Scientist: How does a binder grip a helical surface where greasy side chains lie among charged ones? The target is UPF0342 protein H0A61_02728, from Clostridia.

Target sequence: MSVYDKAHELARALSQCSEYKNYKRALDRIKGDEKAKEMFLDFRKKQLEIQMDQISGKDTGEKMKQLENLYQVLSYNDDLKNLLEAEAKFATLVADIQGILSKAMDLDLKD

Starting minibinder: MKKSDEEEEEFKKILLEFMLFLLDYAEEHGDHRAAARLIIQLIQFLRSDDPDDAFFVAIFLLNILRQLIKKQRKQ

A model of the two together, with the target as the first chain:
Amino acid sequence: MSVYDKAHELARALSQCSEYKNYKRALDRIKGDEKAKEMFLDFRKKQLEIQMDQISGKDTGEKMKQLENLYQVLSYNDDLKNLLEAEAKFATLVADIQGILSKAMDLDLKD
Amino acid sequence: MKKSDEEEEEFKKILLEFMLFLLDYAEEHGDHRAAARLIIQLIQFLRSDDPDDAFFVAIFLLNILRQLIKKQRKQ
Repeated sequence: MSVYDKAHELARALSQCSEYKNYKRALDRIKGDEKAKEMFLDFRKKQLEIQMDQISGKDTGEKMKQLENLYQVLSYNDDLKNLLEAEAKFATLVADIQGILSKAMDLDLKD
Repeated sequence: MKKSDEEEEEFKKILLEFMLFLLDYAEEHGDHRAAARLIIQLIQFLRSDDPDDAFFVAIFLLNILRQLIKKQRKQ
């Protein structure tokens, strides 16, 4: 069995796991709600901008306040709150798998 | 066209710009692991018209960003 066969097995396991399915269902719920979708996209954009600013050495205090306020607004929508929670669990799983692969292949000697 | 569809297309453009910026950053700092991961995500993003792929790519991008920020802080 080739490395490529094992990679496809991993991809299949990921697509079938509860973390992925919960995230996908939560995402599908907000896609039919135009306002919720706009709010989620705006939240994600701000999140990315903050991390880009952090790596660039910029001050993020004002943007962090805006993100926290937006998060509170999102949390009043049960579907958006569920999406953010499901995303956190799925992102943790993805990070764990990336860590396993890095360790196994000795690609991250200075983690 | 729905307003949220316009926001989604703008989000895809922003994702592309962020991936290209991070690729340059990773190469400039000699972080070949991060660069390889970004190249893979960029190729997958450019080959796909599925809107859900943009949401998934954003998760991977956030994970890469967190790792790069941690490395910067450890220095």

Colleague: It must cover the greasy parts without stranding the charges. Every structure and binding effect here is a computational prediction, not a measurement.

Scientist: The binder's Ala58, in helix 3, rests against target Arg44. Is Ala58→Ser a predicted gain of binding?

Colleague: Yes, and it is kept. Serine holds that contact and adds a hydrogen bond to Arg44, the likely source of the gain.

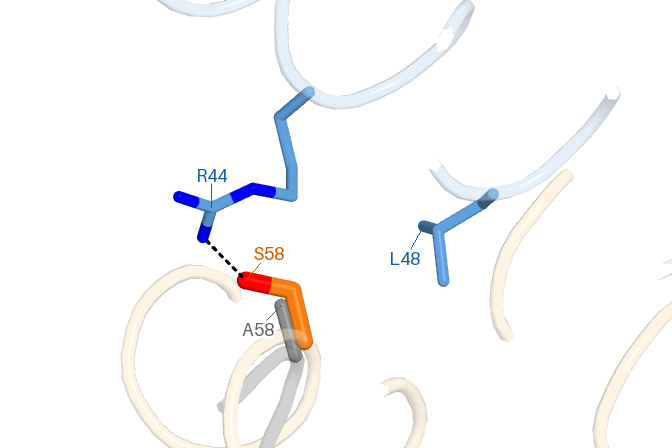
Ala58→Ser beside Arg44 and Leu48, with the old side chain gray, the new one orange and target residues blue. Each close-up shows one of several predicted models, with close polar atoms joined by dashes; the text counts only contacts that most of the models share.

Scientist: Next is Tyr25→Phe/Arg37→Asp/Phe55→Asn/Arg73→Lys. On the target, Tyr25 touches Ile55, Arg37 hydrogen-bonds to Gln98, Phe55 covers Leu27, Phe40 and Leu41, and Arg73 grazes Gln54. Tighter or looser than the best design so far?

Colleague: Far looser, with no reliable complex predicted. Small, polar asparagine probably suits that greasy patch poorly, though the other swaps may contribute.

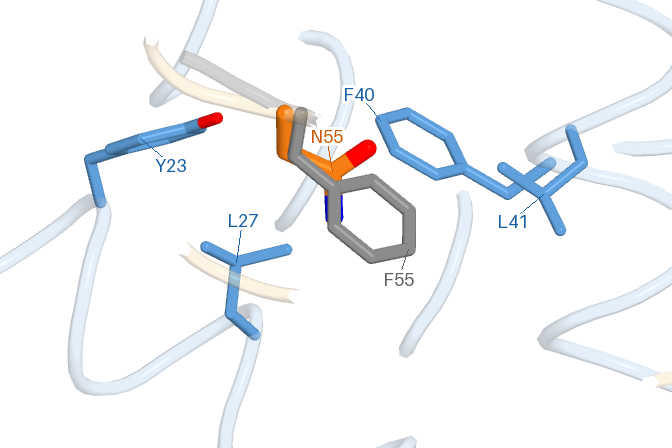
Phe55→Asn near target Leu27, Phe40 and Leu41.

Scientist: Binder Ile59 meets target Tyr23, Glu87, Phe90 and Ala91. Summarise the consequence of Ile59→Met.

Colleague: Enhanced predicted binding, so it stays. The partners are unchanged and don't explain the gain; a flexible, unbranched chain may simply fit better.

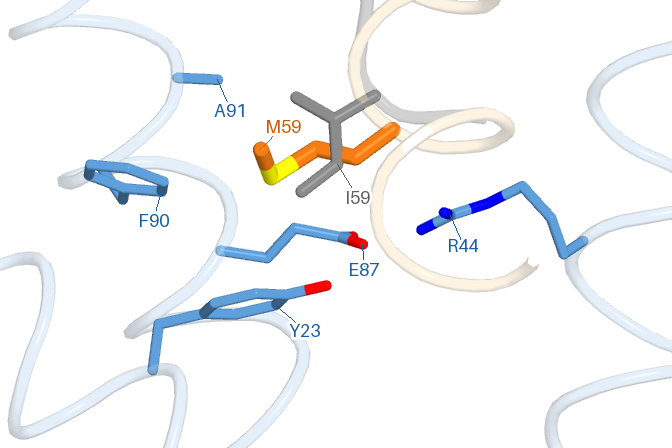
Ile59→Met among target Tyr23, Glu87, Phe90 and Ala91.

Scientist: Now Lys3→Gln/Glu7→Trp/Phe55→Met. Lys3 and Glu7 touch target Glu38, while Phe55 covers its greasy patch. Stronger or weaker?

Colleague: Predicted to be much weaker, without a dependable pose. Tryptophan may be too bulky there, but no swap is isolated.

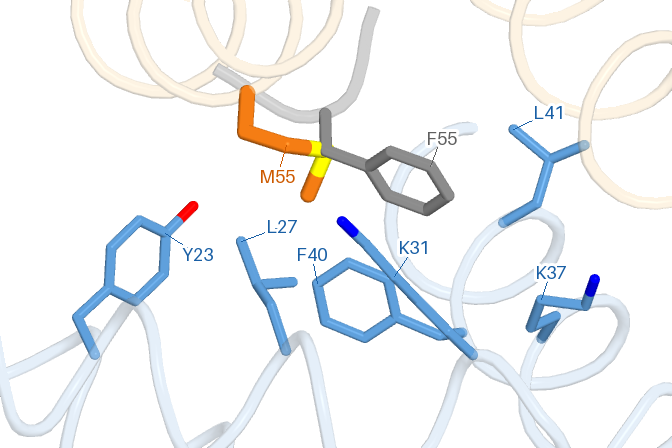
Phe55→Met near target Leu27, Phe40 and Leu41.

Scientist: Binder Phe18 lies against target Leu48, Glu49 and Met52. Does Phe18→Ile count as a gain?

Colleague: No, the prediction is neutral, and it isn't kept. Isoleucine loses Glu49 but retains Leu48 and Met52, suggesting a ring is optional.

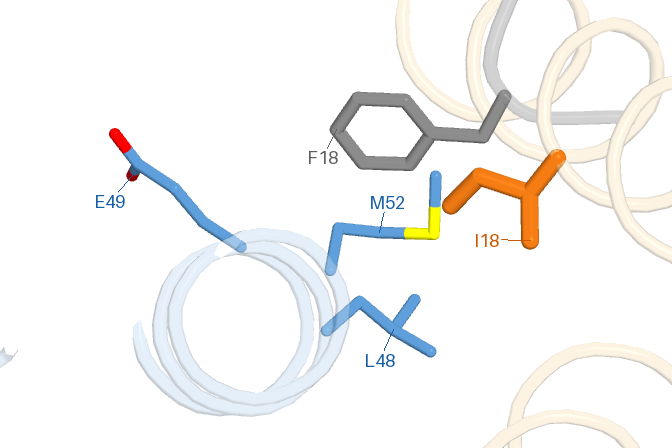
Phe18→Ile beside target Leu48, Glu49 and Met52.

Scientist: Binder Glu8 forms a salt bridge with target Lys37. Does Glu8→Leu bind more tightly or more loosely?

Colleague: Neither, as modelled, so glutamate stays. Leucine touches target Leu41 instead, perhaps offsetting the lost charge pair.

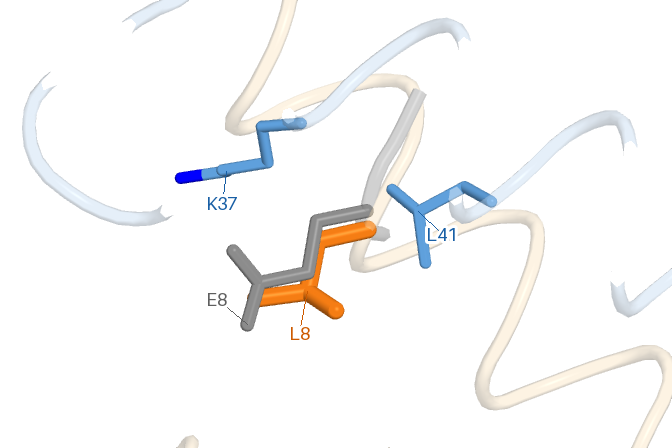
Glu8→Leu near target Lys37 and Leu41.

Scientist: Sum up Phe55→Tyr/Leu65→Met. Phe55 sits on the target's Leu27 patch, and Leu65 meets target Gln51, Met52 and Ile55.

Colleague: Predicted binding improves, and both carry forward. Tyrosine still covers the patch, while methionine also reaches target Leu48. That reach may help, but the credit can't be divided.

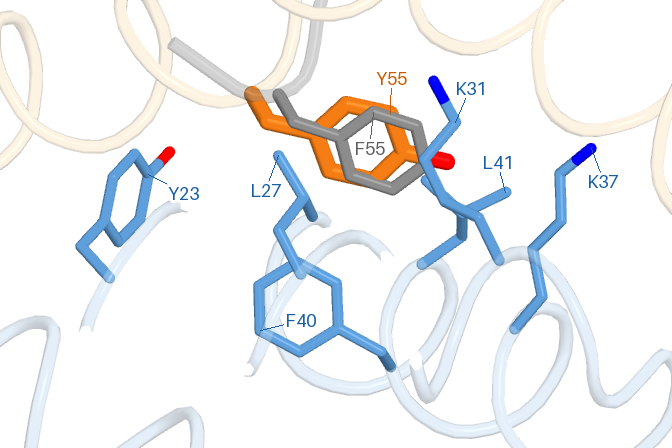
Phe55→Tyr against target Leu27, Lys31, Phe40 and Leu41.

Scientist: Then Lys2→Trp/Phe11→Trp/Tyr55→Asn. On the target, Lys2 touches Glu34, Phe11 spans Leu41, Arg44, Lys45 and Leu48, and Tyr55 covers the patch. Stronger or weaker?

Colleague: Much weaker in the prediction, which finds no trustworthy arrangement. Asparagine at binder position 55 is again suspect, though either tryptophan could interfere.

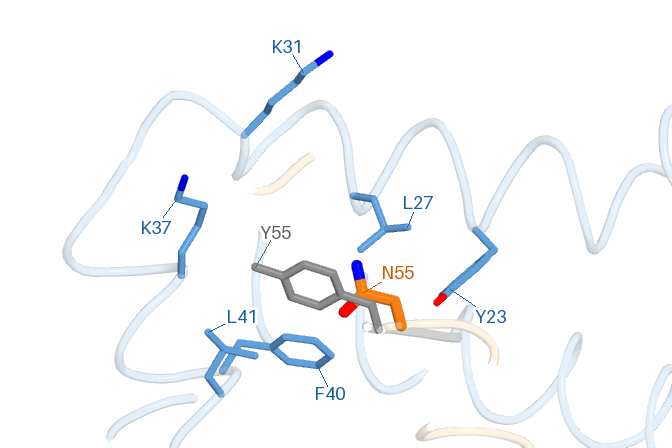
Tyr55→Asn near target Leu27, Phe40 and Leu41.

Scientist: Is Phe11→Tyr alone, at that spot between target Leu41 and Leu48, a gain?

Colleague: No, a large predicted loss. Tyrosine keeps Leu41 and Arg44 but loses Lys45 and Leu48. The added hydroxyl is probably hard to accommodate, displacing the ring.

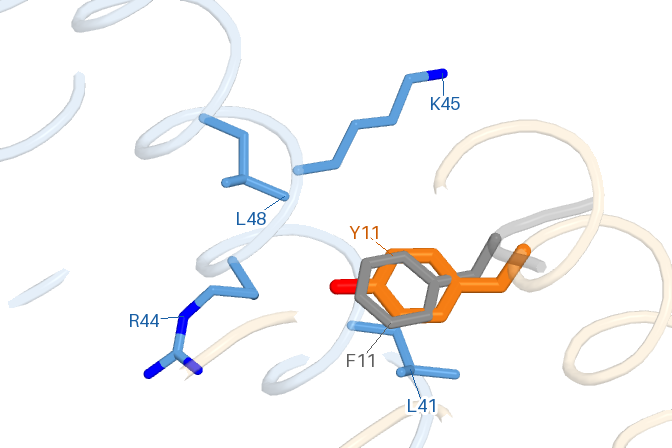
Phe11→Tyr among target Leu41, Arg44, Lys45 and Leu48.

Scientist: In Leu61→Val/Ile69→Glu, Leu61 only brushes target Leu48 and Gln51, while Ile69 contacts target Gln51, Gln54 and Ile55. Tighter or looser?

Colleague: Looser, by prediction. Valine makes no lasting contact, and glutamate retains only Gln54. Reduced cover over target Ile55 is a plausible cause.

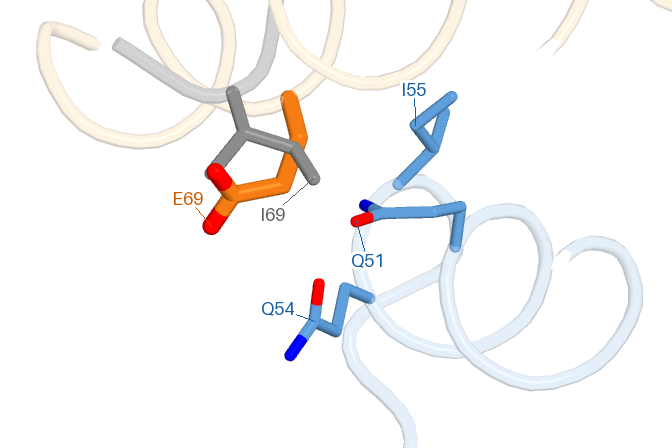
Ile69→Glu near target Gln51, Gln54 and Ile55.

Scientist: What follows from Glu7→Gln/Ile14→Phe/Gln72→Ser? Glu7 sits by the target's like-charged Glu38, Ile14 touches its Lys45, and Gln72 hydrogen-bonds to its Ile55 backbone.

Colleague: Enhanced computed binding, and all are adopted. Glutamine removes the repulsion and hydrogen-bonds to Glu38's backbone. Phenylalanine spreads over target Lys45, Leu48, Glu49 and Met52. Together these probably outweigh serine's lost contact.

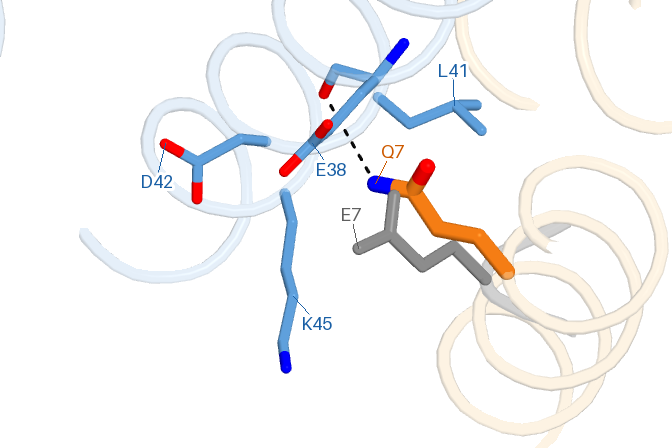
Glu7→Gln beside target Glu38 and Leu41.

Scientist: Next, Gln7→Ser/Glu8→Met/Arg37→Met/Tyr55→Met. On the target, Gln7 holds Glu38 and Leu41, Glu8 pairs with Lys37, Arg37 grazes Gln98, and Tyr55 covers the patch. Stronger or weaker?

Colleague: About equal as predicted, so none is kept. The binder's Ser7 barely reaches the target and Met37 has no stable contact, but Met8 finds Leu41 and Met55 covers the patch. Methionine at 55 therefore seems tolerable, and probably doesn't explain the earlier loss by itself.

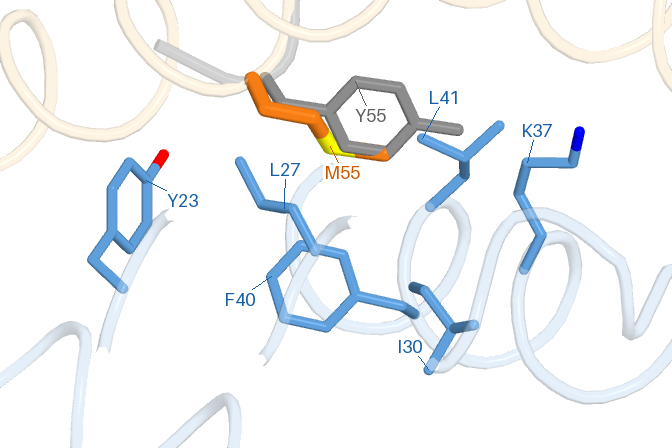
Tyr55→Met against target Leu27, Phe40 and Leu41.

Scientist: Is Glu8→Arg/Phe21→Ile a gain? Glu8 pairs with target Lys37, and Phe21 touches target Met52 and Ile55.

Colleague: No, predicted binding falls sharply. Arginine makes no steady contact, and isoleucine keeps only Met52. Since leucine at binder position 8 is neutral, repulsion from Lys37 is a likelier culprit than the missing bridge, though isoleucine may contribute.

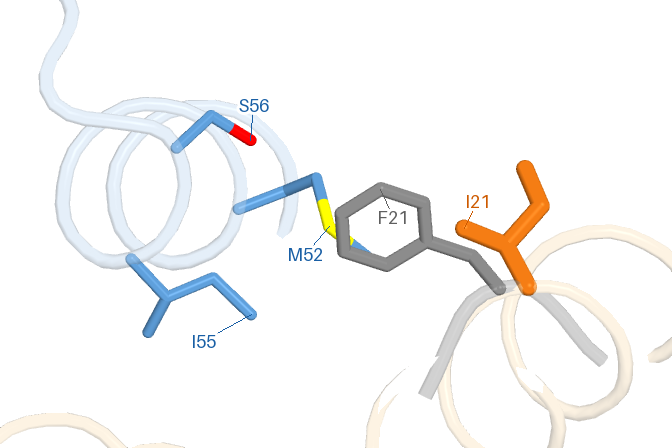
Phe21→Ile near target Met52 and Ile55.

Scientist: Consider Phe11→Val/Tyr55→Phe/Met65→Gln. On the target, Phe11 meets Leu41, Arg44 and Lys45, Tyr55 the patch, and Met65 Gln51, Met52 and Ile55. Tighter or looser?

Colleague: Far looser in the model, with no credible pose. Earlier designs accommodate Phe55, so suspicion falls on shrinking binder position 11 or making 65 polar.

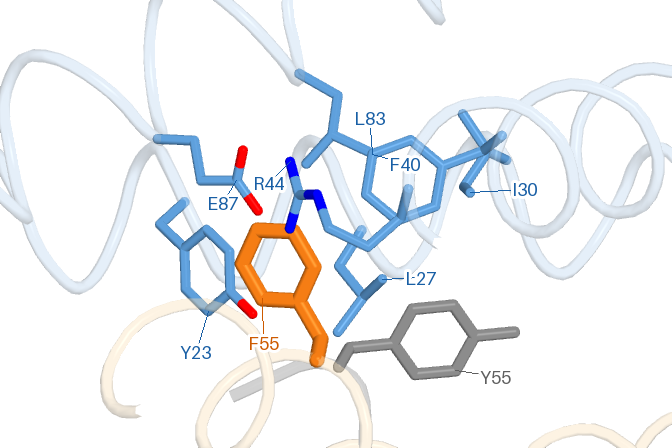
Tyr55→Phe, laid onto the earlier design's pose, near target Tyr23, Leu27 and Phe40.

Scientist: Summarise Phe18→Met/Phe21→His/Leu62→Val/Ile64→Arg. On the target, Phe18 touches Leu48 and Met52, Phe21 Met52 and Ile55, and Leu62 Arg44, Gln47, Leu48 and Gln51. Ile64 has no regular partner.

Colleague: Enhanced predicted binding, and the set is kept. Methionine and valine retain their partners, histidine keeps only Met52, and arginine stays clear of the target. Binder Leu22 gains Met52 and Met65 gains Leu48, hinting at subtle repacking, but the contacts single out no cause.

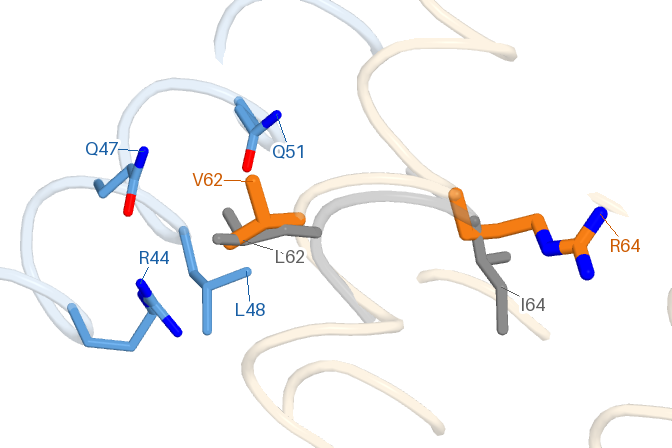
Leu62→Val/Ile64→Arg with target Arg44, Gln47, Leu48 and Gln51.

Scientist: And His21→Met/Val62→Pro/Gln67→Glu? His21 touches target Met52, Val62 sits among target Arg44, Gln47, Leu48 and Gln51, and Gln67 has no steady partner. Stronger or weaker?

Colleague: Much weaker, as computed. Methionine keeps Met52 and glutamate stays out of contact, but proline loses Arg44 and Gln47, and binder Ser58's hydrogen bond disappears. Proline probably distorts helix 3.

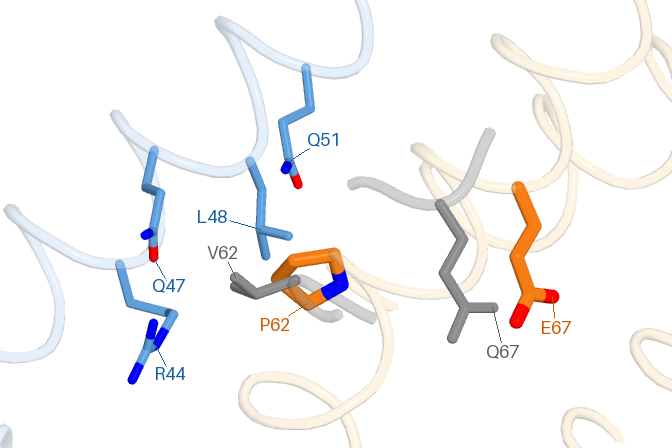
Val62→Pro/Gln67→Glu with target Arg44, Gln47, Leu48 and Gln51.

Scientist: Which design comes out best overall?

Colleague: The one reached with Phe18→Met/Phe21→His/Leu62→Val/Ile64→Arg. It has a confidently modelled interface and is predicted to bind far better than the start.

Its sequence: MKKSDEQEEEFKKFLLEMMLHLLDYAEEHGDHRAAARLIIQLIQFLRSDDPDDAYFVSMFLVNRMRQLIKKSRKQ

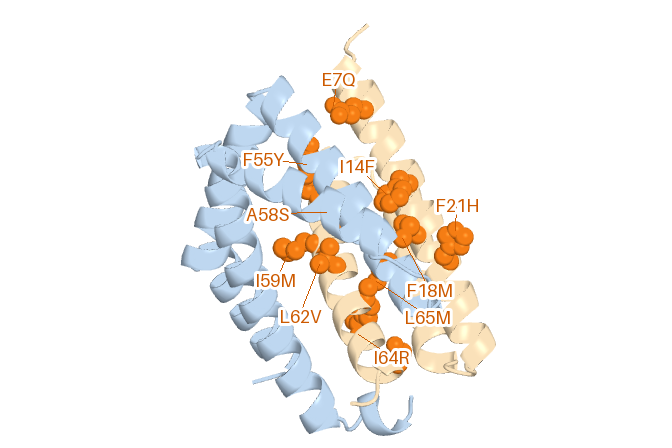
The final complex, target pale blue and binder pale orange, with side chains that differ from the start as orange spheres.

Scientist: So what does this target want?

Colleague: The predictions favor nonpolar cover from binder helices 1 and 3. Binder position 55 suits tyrosine, phenylalanine or methionine over target Leu27, Phe40 and Leu41. Position 59 favors methionine by target Tyr23 and Phe90, and position 11 phenylalanine by Leu41 and Arg44. The binder's Phe14, Met18, Val62, Met65 and Ile69 cover the target's Leu48, Met52 and Ile55 stripe.

Polar groups are favored where they have partners: binder Ser58 with target Arg44, and perhaps neutral Gln7 beside target Glu38.

Avoid tyrosine at binder position 11. With less certainty, since these come in combinations, also avoid asparagine at 55, arginine at 8, proline at 62, and polar replacements at 65 and 69.